Swapping residues in a minibinder against an ArsR/SmtB family transcription factor

The starting design was a 66-residue minibinder set against a bacterial metalloregulatory transcription factor of the ArsR/SmtB family. All structures and binding changes here were computed, and none was measured.

Target sequence: MASRTAVDDALLQRFQAVAEETRFRIVQLLAEGERCVCELQDELDAAQSRLSFHLRKLKDAGVVADRRDGRWVYYSLVPESLEAMRGFLGEVKPAERWRDGAGGETCCG

Starting binder: SDDDEEKFTIVSELLGEIAEELATGKGPKEEIKDMIEYAKEKTKDNPKYAKAVKKAAKIIEKKLNS

In silico complex, binder last:
Amino acid sequence: MASRTAVDDALLQRFQAVAEETRFRIVQLLAEGERCVCELQDELDAAQSRLSFHLRKLKDAGVVADRRDGRWVYYSLVPESLEAMRGFLGEVKPAERWRDGAGGETCCG
Amino acid sequence: SDDDEEKFTIVSELLGEIAEELATGKGPKEEIKDMIEYAKEKTKDNPKYAKAVKKAAKIIEKKLNS
Repeated sequence: MASRTAVDDALLQRFQAVAEETRFRIVQLLAEGERCVCELQDELDAAQSRLSFHLRKLKDAGVVADRRDGRWVYYSLVPESLEAMRGFLGEVKPAERWRDGAGGETCCG
Repeated sequence: SDDDEEKFTIVSELLGEIAEELATGKGPKEEIKDMIEYAKEKTKDNPKYAKAVKKAAKIIEKKLNS
């Protein structure tokens, strides 16, 4: 059983991959369904060179998958990866109040 | 081949955009190293294009480190 303080490297890599404006927008578009590269170019008003790099980053992190249908390449979200990210966020609960804890000392002294 | 030429065209555009952004101080500078590595990987199977990409990458890396 992994330590509760251990970093899940695969999960961290997925969050890191989506934490960029263009890649975030790619994920938003693919949440509506599978898309081909030309559709992504049009929606993002992005140069093919930059889009190709961003899709590779998302694919390497396991956030998206591609499939070929002849000369056409389509991208879609990987459900397992998105579910892992969703599950992580669902386990985070903010503290109810900062100052209800025990203790007589102030934060700085 | 035509596939190799297309790959080279794509990465040449990418590296050219990076170089222009560094020269003008405009645009995001994040992930320049990753983009360079992507360009090298994309062209590695064609020695002529791989050599050209390495030369362009060296110029960009020098400017990034100055």

On the binder's first helix, Ile10 lay against target Ser49, Leu14 against Ser49 and Arg50, and Glu17 and Glu21 formed salt bridges with Arg50. On its second helix, Glu31 paired with target Arg23 and Lys57, Asp34 met Phe53 and Lys57, and Met35 rested on Arg50 and Phe53. Binder Tyr38 reached target Ser52, Phe53 and Arg56.

The first variant was Y38L. Binder Tyr38 had hydrogen-bonded to target Ser52 and packed against Phe53 and Arg56. The thing to know about Y38L is that it greatly weakened the predicted interaction. The binder could no longer be placed reliably, perhaps because leucine lacks the broad, flat ring that had covered those residues.

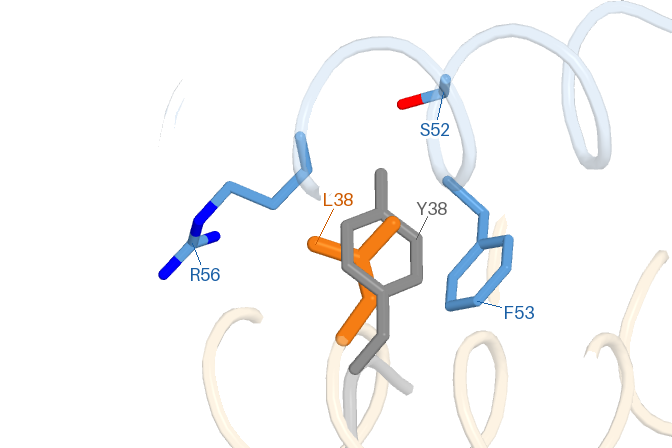
Y38L overlaid on the earlier pose near Ser52, Phe53 and Arg56, with the old side chain gray, the new one orange and target residues blue. Dashes in these pictures mark polar contacts in a single prediction; the text counts only contacts that most of the models share.

V11S replaced a first-helix valine that had no consistent contact with the target. The modelled interaction benefited, and this variant became the running best. Ser11 made no consistent contact either, so the contacts did not explain the gain.

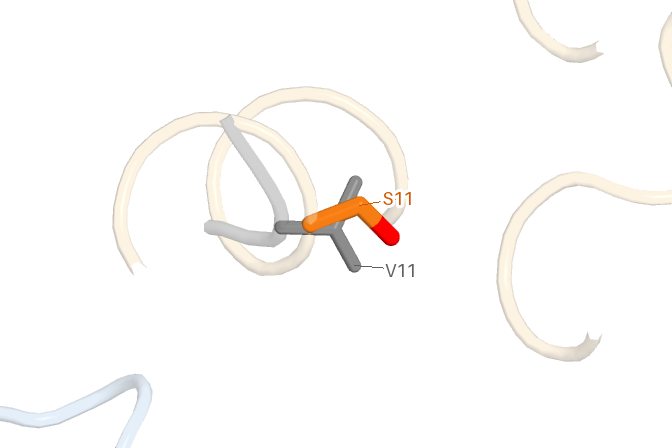
V11S, with no target residue near enough to be drawn.

D34N and Y38R came together on the second helix, where Asp34 had touched target Phe53 and paired with Lys57, and Tyr38 had covered Ser52, Phe53 and Arg56. The predicted verdict was strongly destabilizing for binding. No dependable pose emerged. Removing an acid and adding a base probably suited this positively charged surface poorly, though the variant could not separate the two effects.

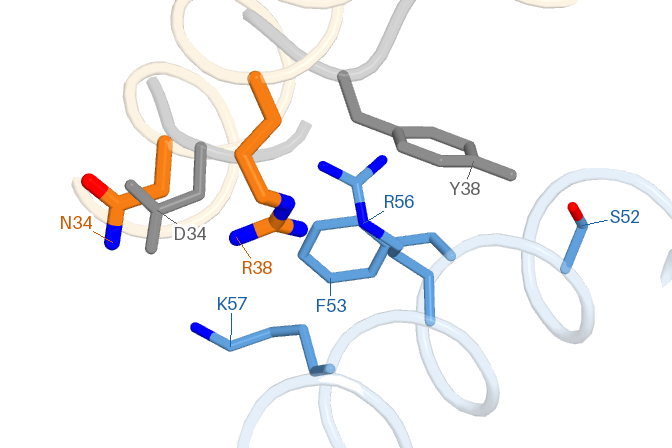
D34N and Y38R overlaid on the earlier pose near target Ser52, Phe53, Arg56 and Lys57.

E21H and E41R replaced glutamates that, in the running best, formed salt bridges with target Arg50 and Arg56 respectively. Predicted affinity decreased sharply. The binder's position became uncertain. Histidine is mostly neutral and arginine would likely repel Arg56, so either swap could have been responsible.

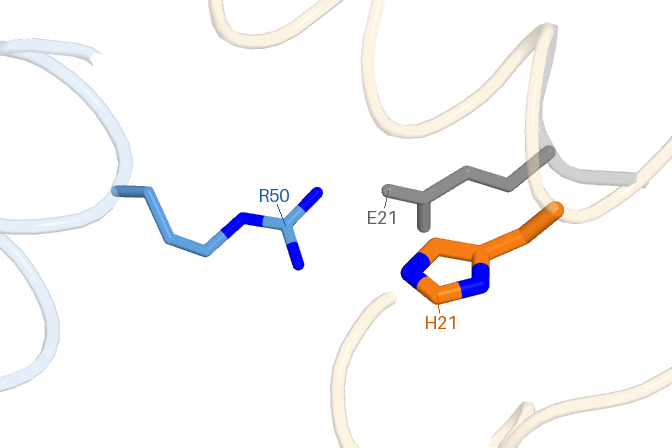
E21H overlaid on the earlier pose beside target Arg50.

L14N changed the first-helix leucine lying against target Ser49 and Arg50. The outcome was a large loss of predicted binding, with no reliable pose. Asparagine is shorter, polar and a poor helix former, and it probably could not replace leucine's contact with the hydrocarbon stem of Arg50.

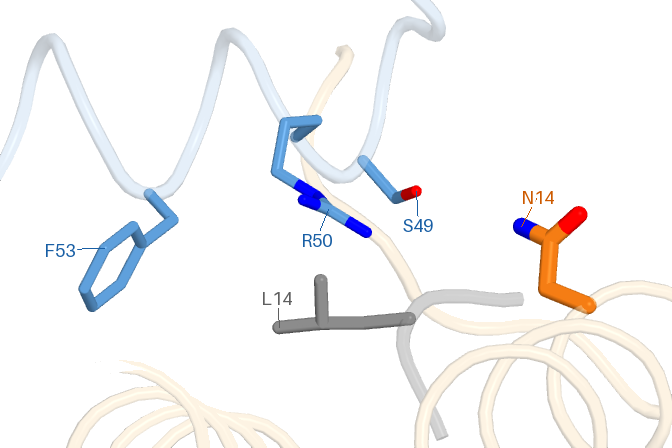
L14N overlaid on the earlier pose near target Ser49, Arg50 and Phe53.

E17A was paired with E41K. Binder Glu17 had hydrogen-bonded to target Ser49 and formed a salt bridge with Arg50, while Glu41 had paired with Arg56. These swaps greatly weakened the modelled interaction, and the binder had no trustworthy placement. Alanine cannot make those polar bonds and lysine reverses a charge, so lost charge matching was again a plausible cause.

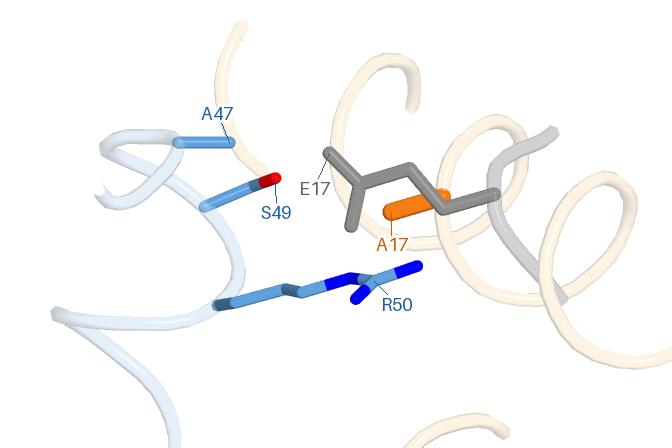
E17A near target Ala47, Ser49 and Arg50.

L14M put a longer, more flexible side chain where leucine met target Ser49 and Arg50. The predicted interaction suffered. Met14 still touched both residues, so the contacts alone gave no reason, although leucine's compact branch may have fitted more snugly.

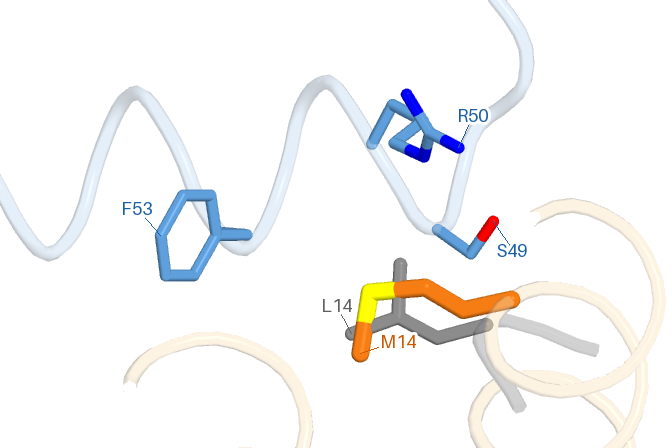
L14M near target Ser49, Arg50 and Phe53.

D34N was then made alone, changing the aspartate that lay against target Phe53 and paired with Lys57. The computed verdict was strongly destabilizing for binding, and no dependable pose remained. Asparagine has nearly the shape of aspartate without its charge, which pointed to the Lys57 salt bridge as important. This swap was also enough to account for the earlier loss alongside Y38R.

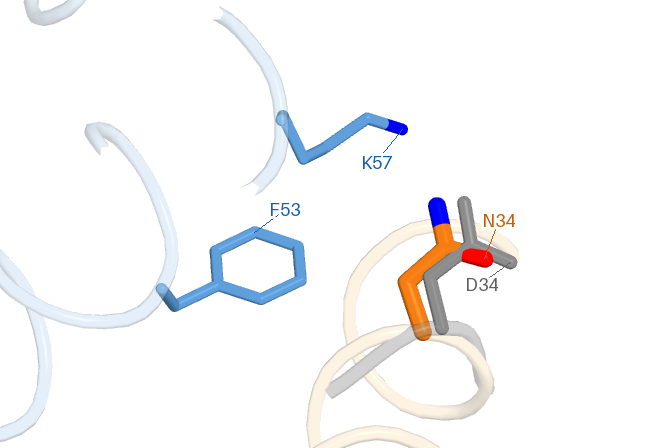
D34N overlaid on the earlier pose near target Phe53 and Lys57.

I10F and E31W introduced an aromatic residue on each of the two contacting helices. Ile10 had touched target Ser49, and Glu31 had paired with Arg23 and Lys57 while resting on Phe53. Expected affinity fell steeply, and the binder could not be positioned with confidence. The missing charge at 31 or the bulk of either ring might have been the cause.

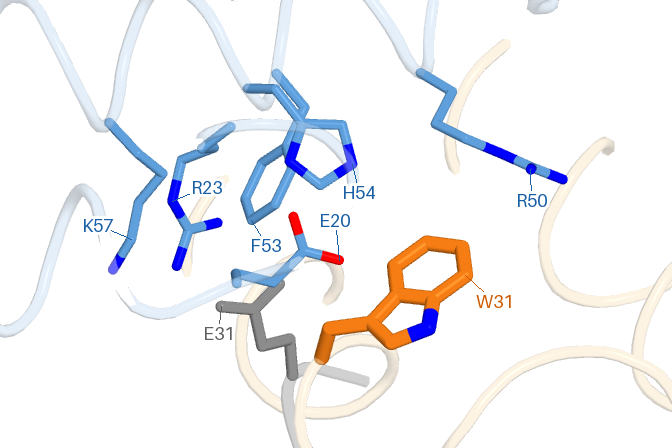
E31W among target Glu20, Arg23, Arg50, Phe53, His54 and Lys57.

E13D and Y38F each trimmed a side chain. Binder Glu13 had only grazed target Ser49, whereas Tyr38 had hydrogen-bonded to Ser52 and lain against Ser52, Phe53 and Arg56. The outcome was a gain in predicted binding, and both swaps entered the running best. Asp13 still only grazed Ser49, and Phe38 kept the packing without the hydrogen bond. Neither swap could be credited alone, but the contrast with Y38L suggested that the ring mattered more than the hydroxyl.

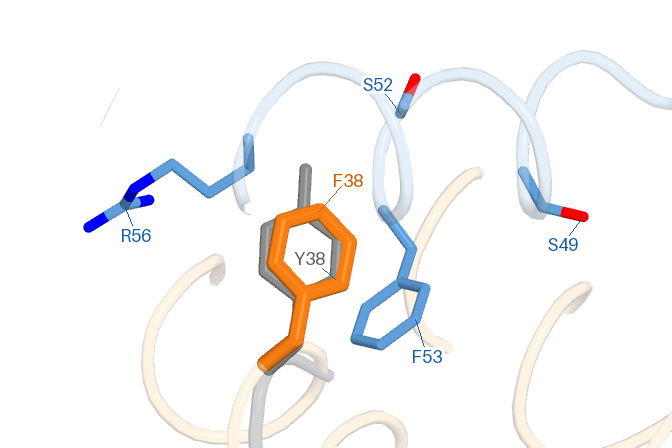
Y38F near target Ser49, Ser52, Phe53 and Arg56.

I10M and D34A changed the isoleucine on target Ser49 and the aspartate on Phe53 and Lys57. Together they greatly weakened the predicted interaction. Met10 reached Gln48 and Ser52 as well as Ser49, and Ala34 still touched Phe53. However, the salt bridge from position 34 to Lys57 was gone, and binder Glu31 lost its contact with Phe53. In light of D34N, the missing charge was the likelier cause.

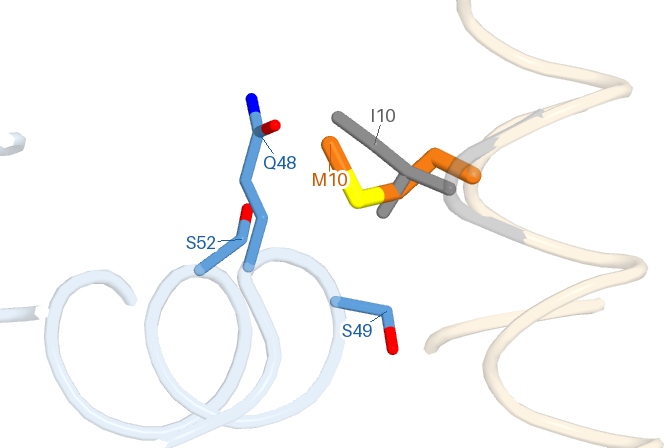
I10M near target Gln48, Ser49 and Ser52.

K7N altered a binder lysine with no lasting target contact, and the accompanying E31M altered the glutamate that met target Arg23, Lys57 and Phe53. The modelled interaction suffered badly, leaving no reliable pose. Methionine cannot form salt bridges, which made E31M the more plausible cause, though it was not tested alone.

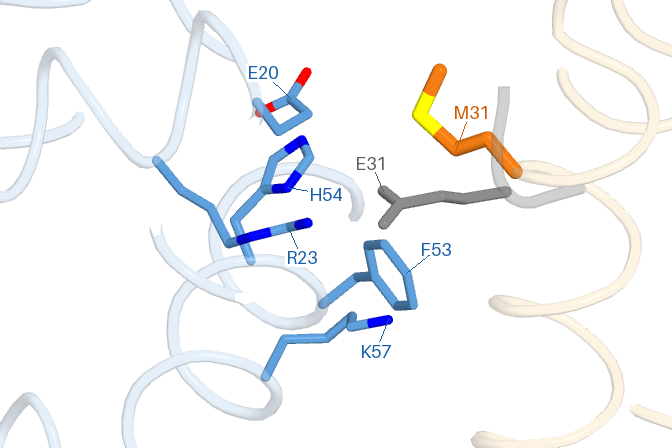
E31M overlaid on the earlier pose near target Glu20, Arg23, Phe53, His54 and Lys57.

E21D shortened the acid paired with target Arg50, and came with E31M at the position facing Arg23, Lys57 and Phe53. The predicted verdict was strongly destabilizing for binding. The binder's placement was again uncertain. This loss and the previous one shared E31M, adding to the suspicion that position 31 needed its charge.

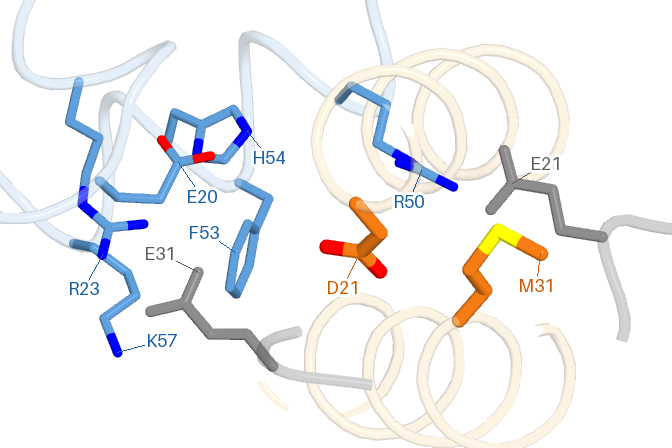
E21D and E31M overlaid on the earlier pose near target Glu20, Arg23, Arg50, Phe53, His54 and Lys57.

L14I and E30D changed the leucine on target Ser49 and Arg50 and a second-helix glutamate with no regular target contact. Predicted affinity decreased relative to the running best. Ile14 kept Ser49 but lost Arg50, and Asp30 made no regular contact. Isoleucine branches closer to the backbone and may have fitted less well, though a contribution from E30D could not be excluded.

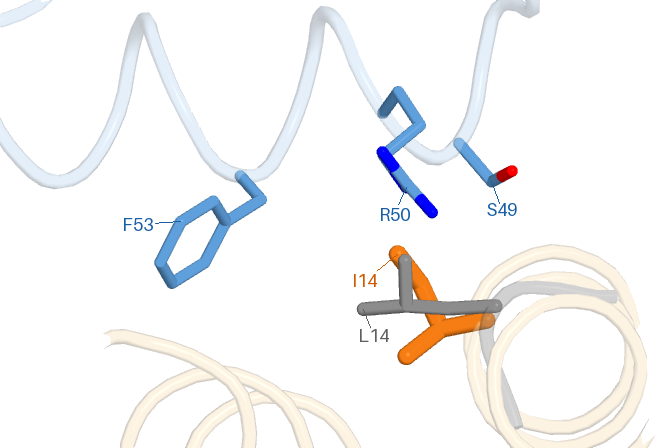
L14I near target Ser49, Arg50 and Phe53.

D34W placed a large aromatic residue where aspartate had met target Phe53 and Lys57. The outcome was a heavy loss of computed binding, without a credible pose. Like asparagine and alanine, tryptophan could not supply a salt bridge to Lys57, and its size may have added crowding.

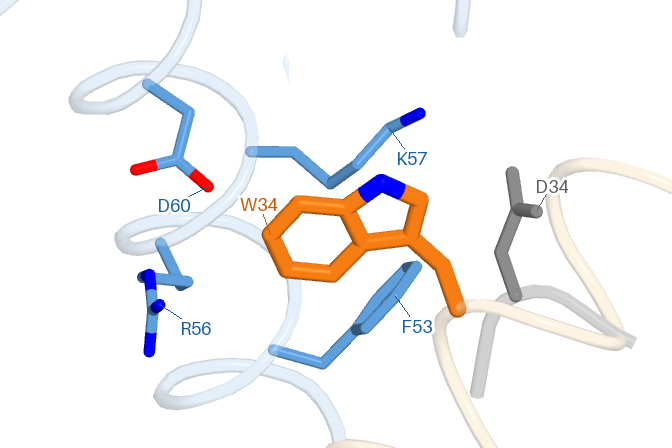
D34W near target Phe53, Arg56, Lys57 and Asp60.

L14Q put glutamine in place of the leucine against target Ser49 and Arg50. It greatly weakened the predicted interaction, and the binder could not be placed reliably. Glutamine is longer than asparagine and sits well in helices, so polarity seemed the likelier problem for both.

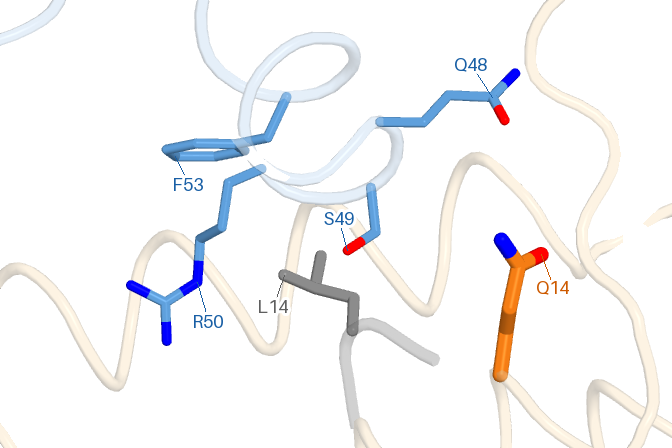
L14Q overlaid on the earlier pose near target Gln48, Ser49, Arg50 and Phe53.

E21D returned with K42L. Binder Glu21 had paired with target Arg50, and Lys42, on the second helix, had no persistent target contact. The modelled interaction benefited, and the variant became the running best. Asp21 kept the salt bridge, Leu42 made no persistent contact, and binder Glu31 now lay close to the like-charged target Glu20. These contacts did not explain the gain, although removing a positive charge may have helped against a basic surface. That E21D was tolerated here further implicated E31M in their earlier pairing.

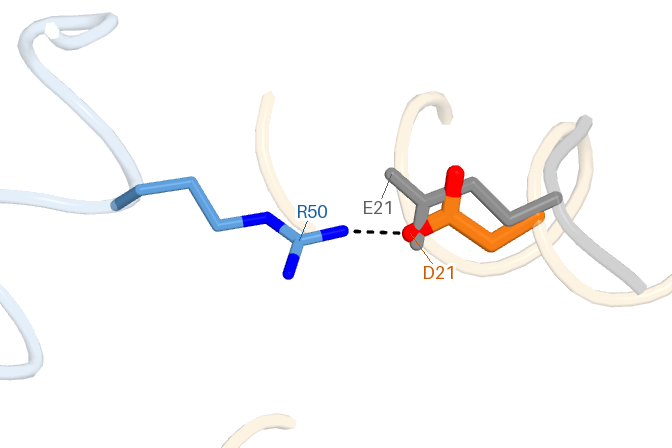
E21D beside target Arg50.

That variant was the best overall. It carried V11S, E13D, E21D, Y38F and K42L, had a confidently modelled interface, and was predicted to bind far better than the starting design.

Final binder: SDDDEEKFTISSDLLGEIAEDLATGKGPKEEIKDMIEFAKELTKDNPKYAKAVKKAAKIIEKKLNS

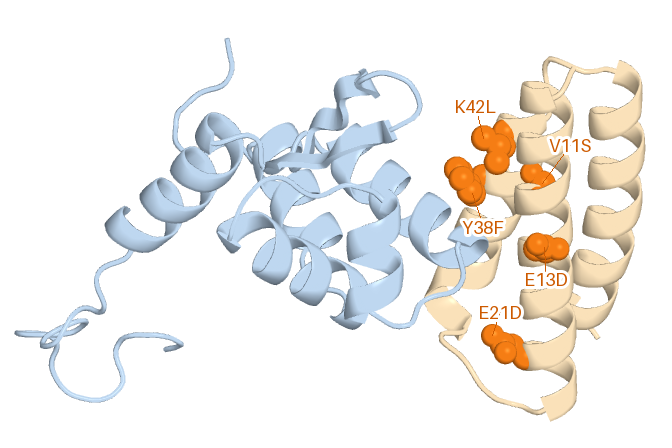
The final complex, with the target pale blue, the binder pale orange and side chains that differ from the start as orange spheres.

Against this target, the predictions favored a binder that met the basic residues with acids. The clearest case was Asp34 opposite target Lys57, where even the similarly shaped asparagine lost heavily. Binder Glu31 facing Arg23 and Lys57, Glu17 and an acid at 21 facing Arg50, and Glu41 facing Arg56 fitted the same pattern, though these positions were changed only in pairs of swaps.

The predictions also favored close nonpolar packing on the target helix running from Ser49 to Arg56. Binder position 14 did best with leucine against Ser49 and Arg50, and position 38 with an aromatic ring against Ser52, Phe53 and Arg56, with no apparent need for a hydroxyl. Ile10 on Ser49 and Met35 on Phe53 completed the packing, although neither was tested alone. The changes to avoid, by these predictions, were neutralizing or reversing the interface acids, putting a polar residue at 14 and giving up the ring at 38.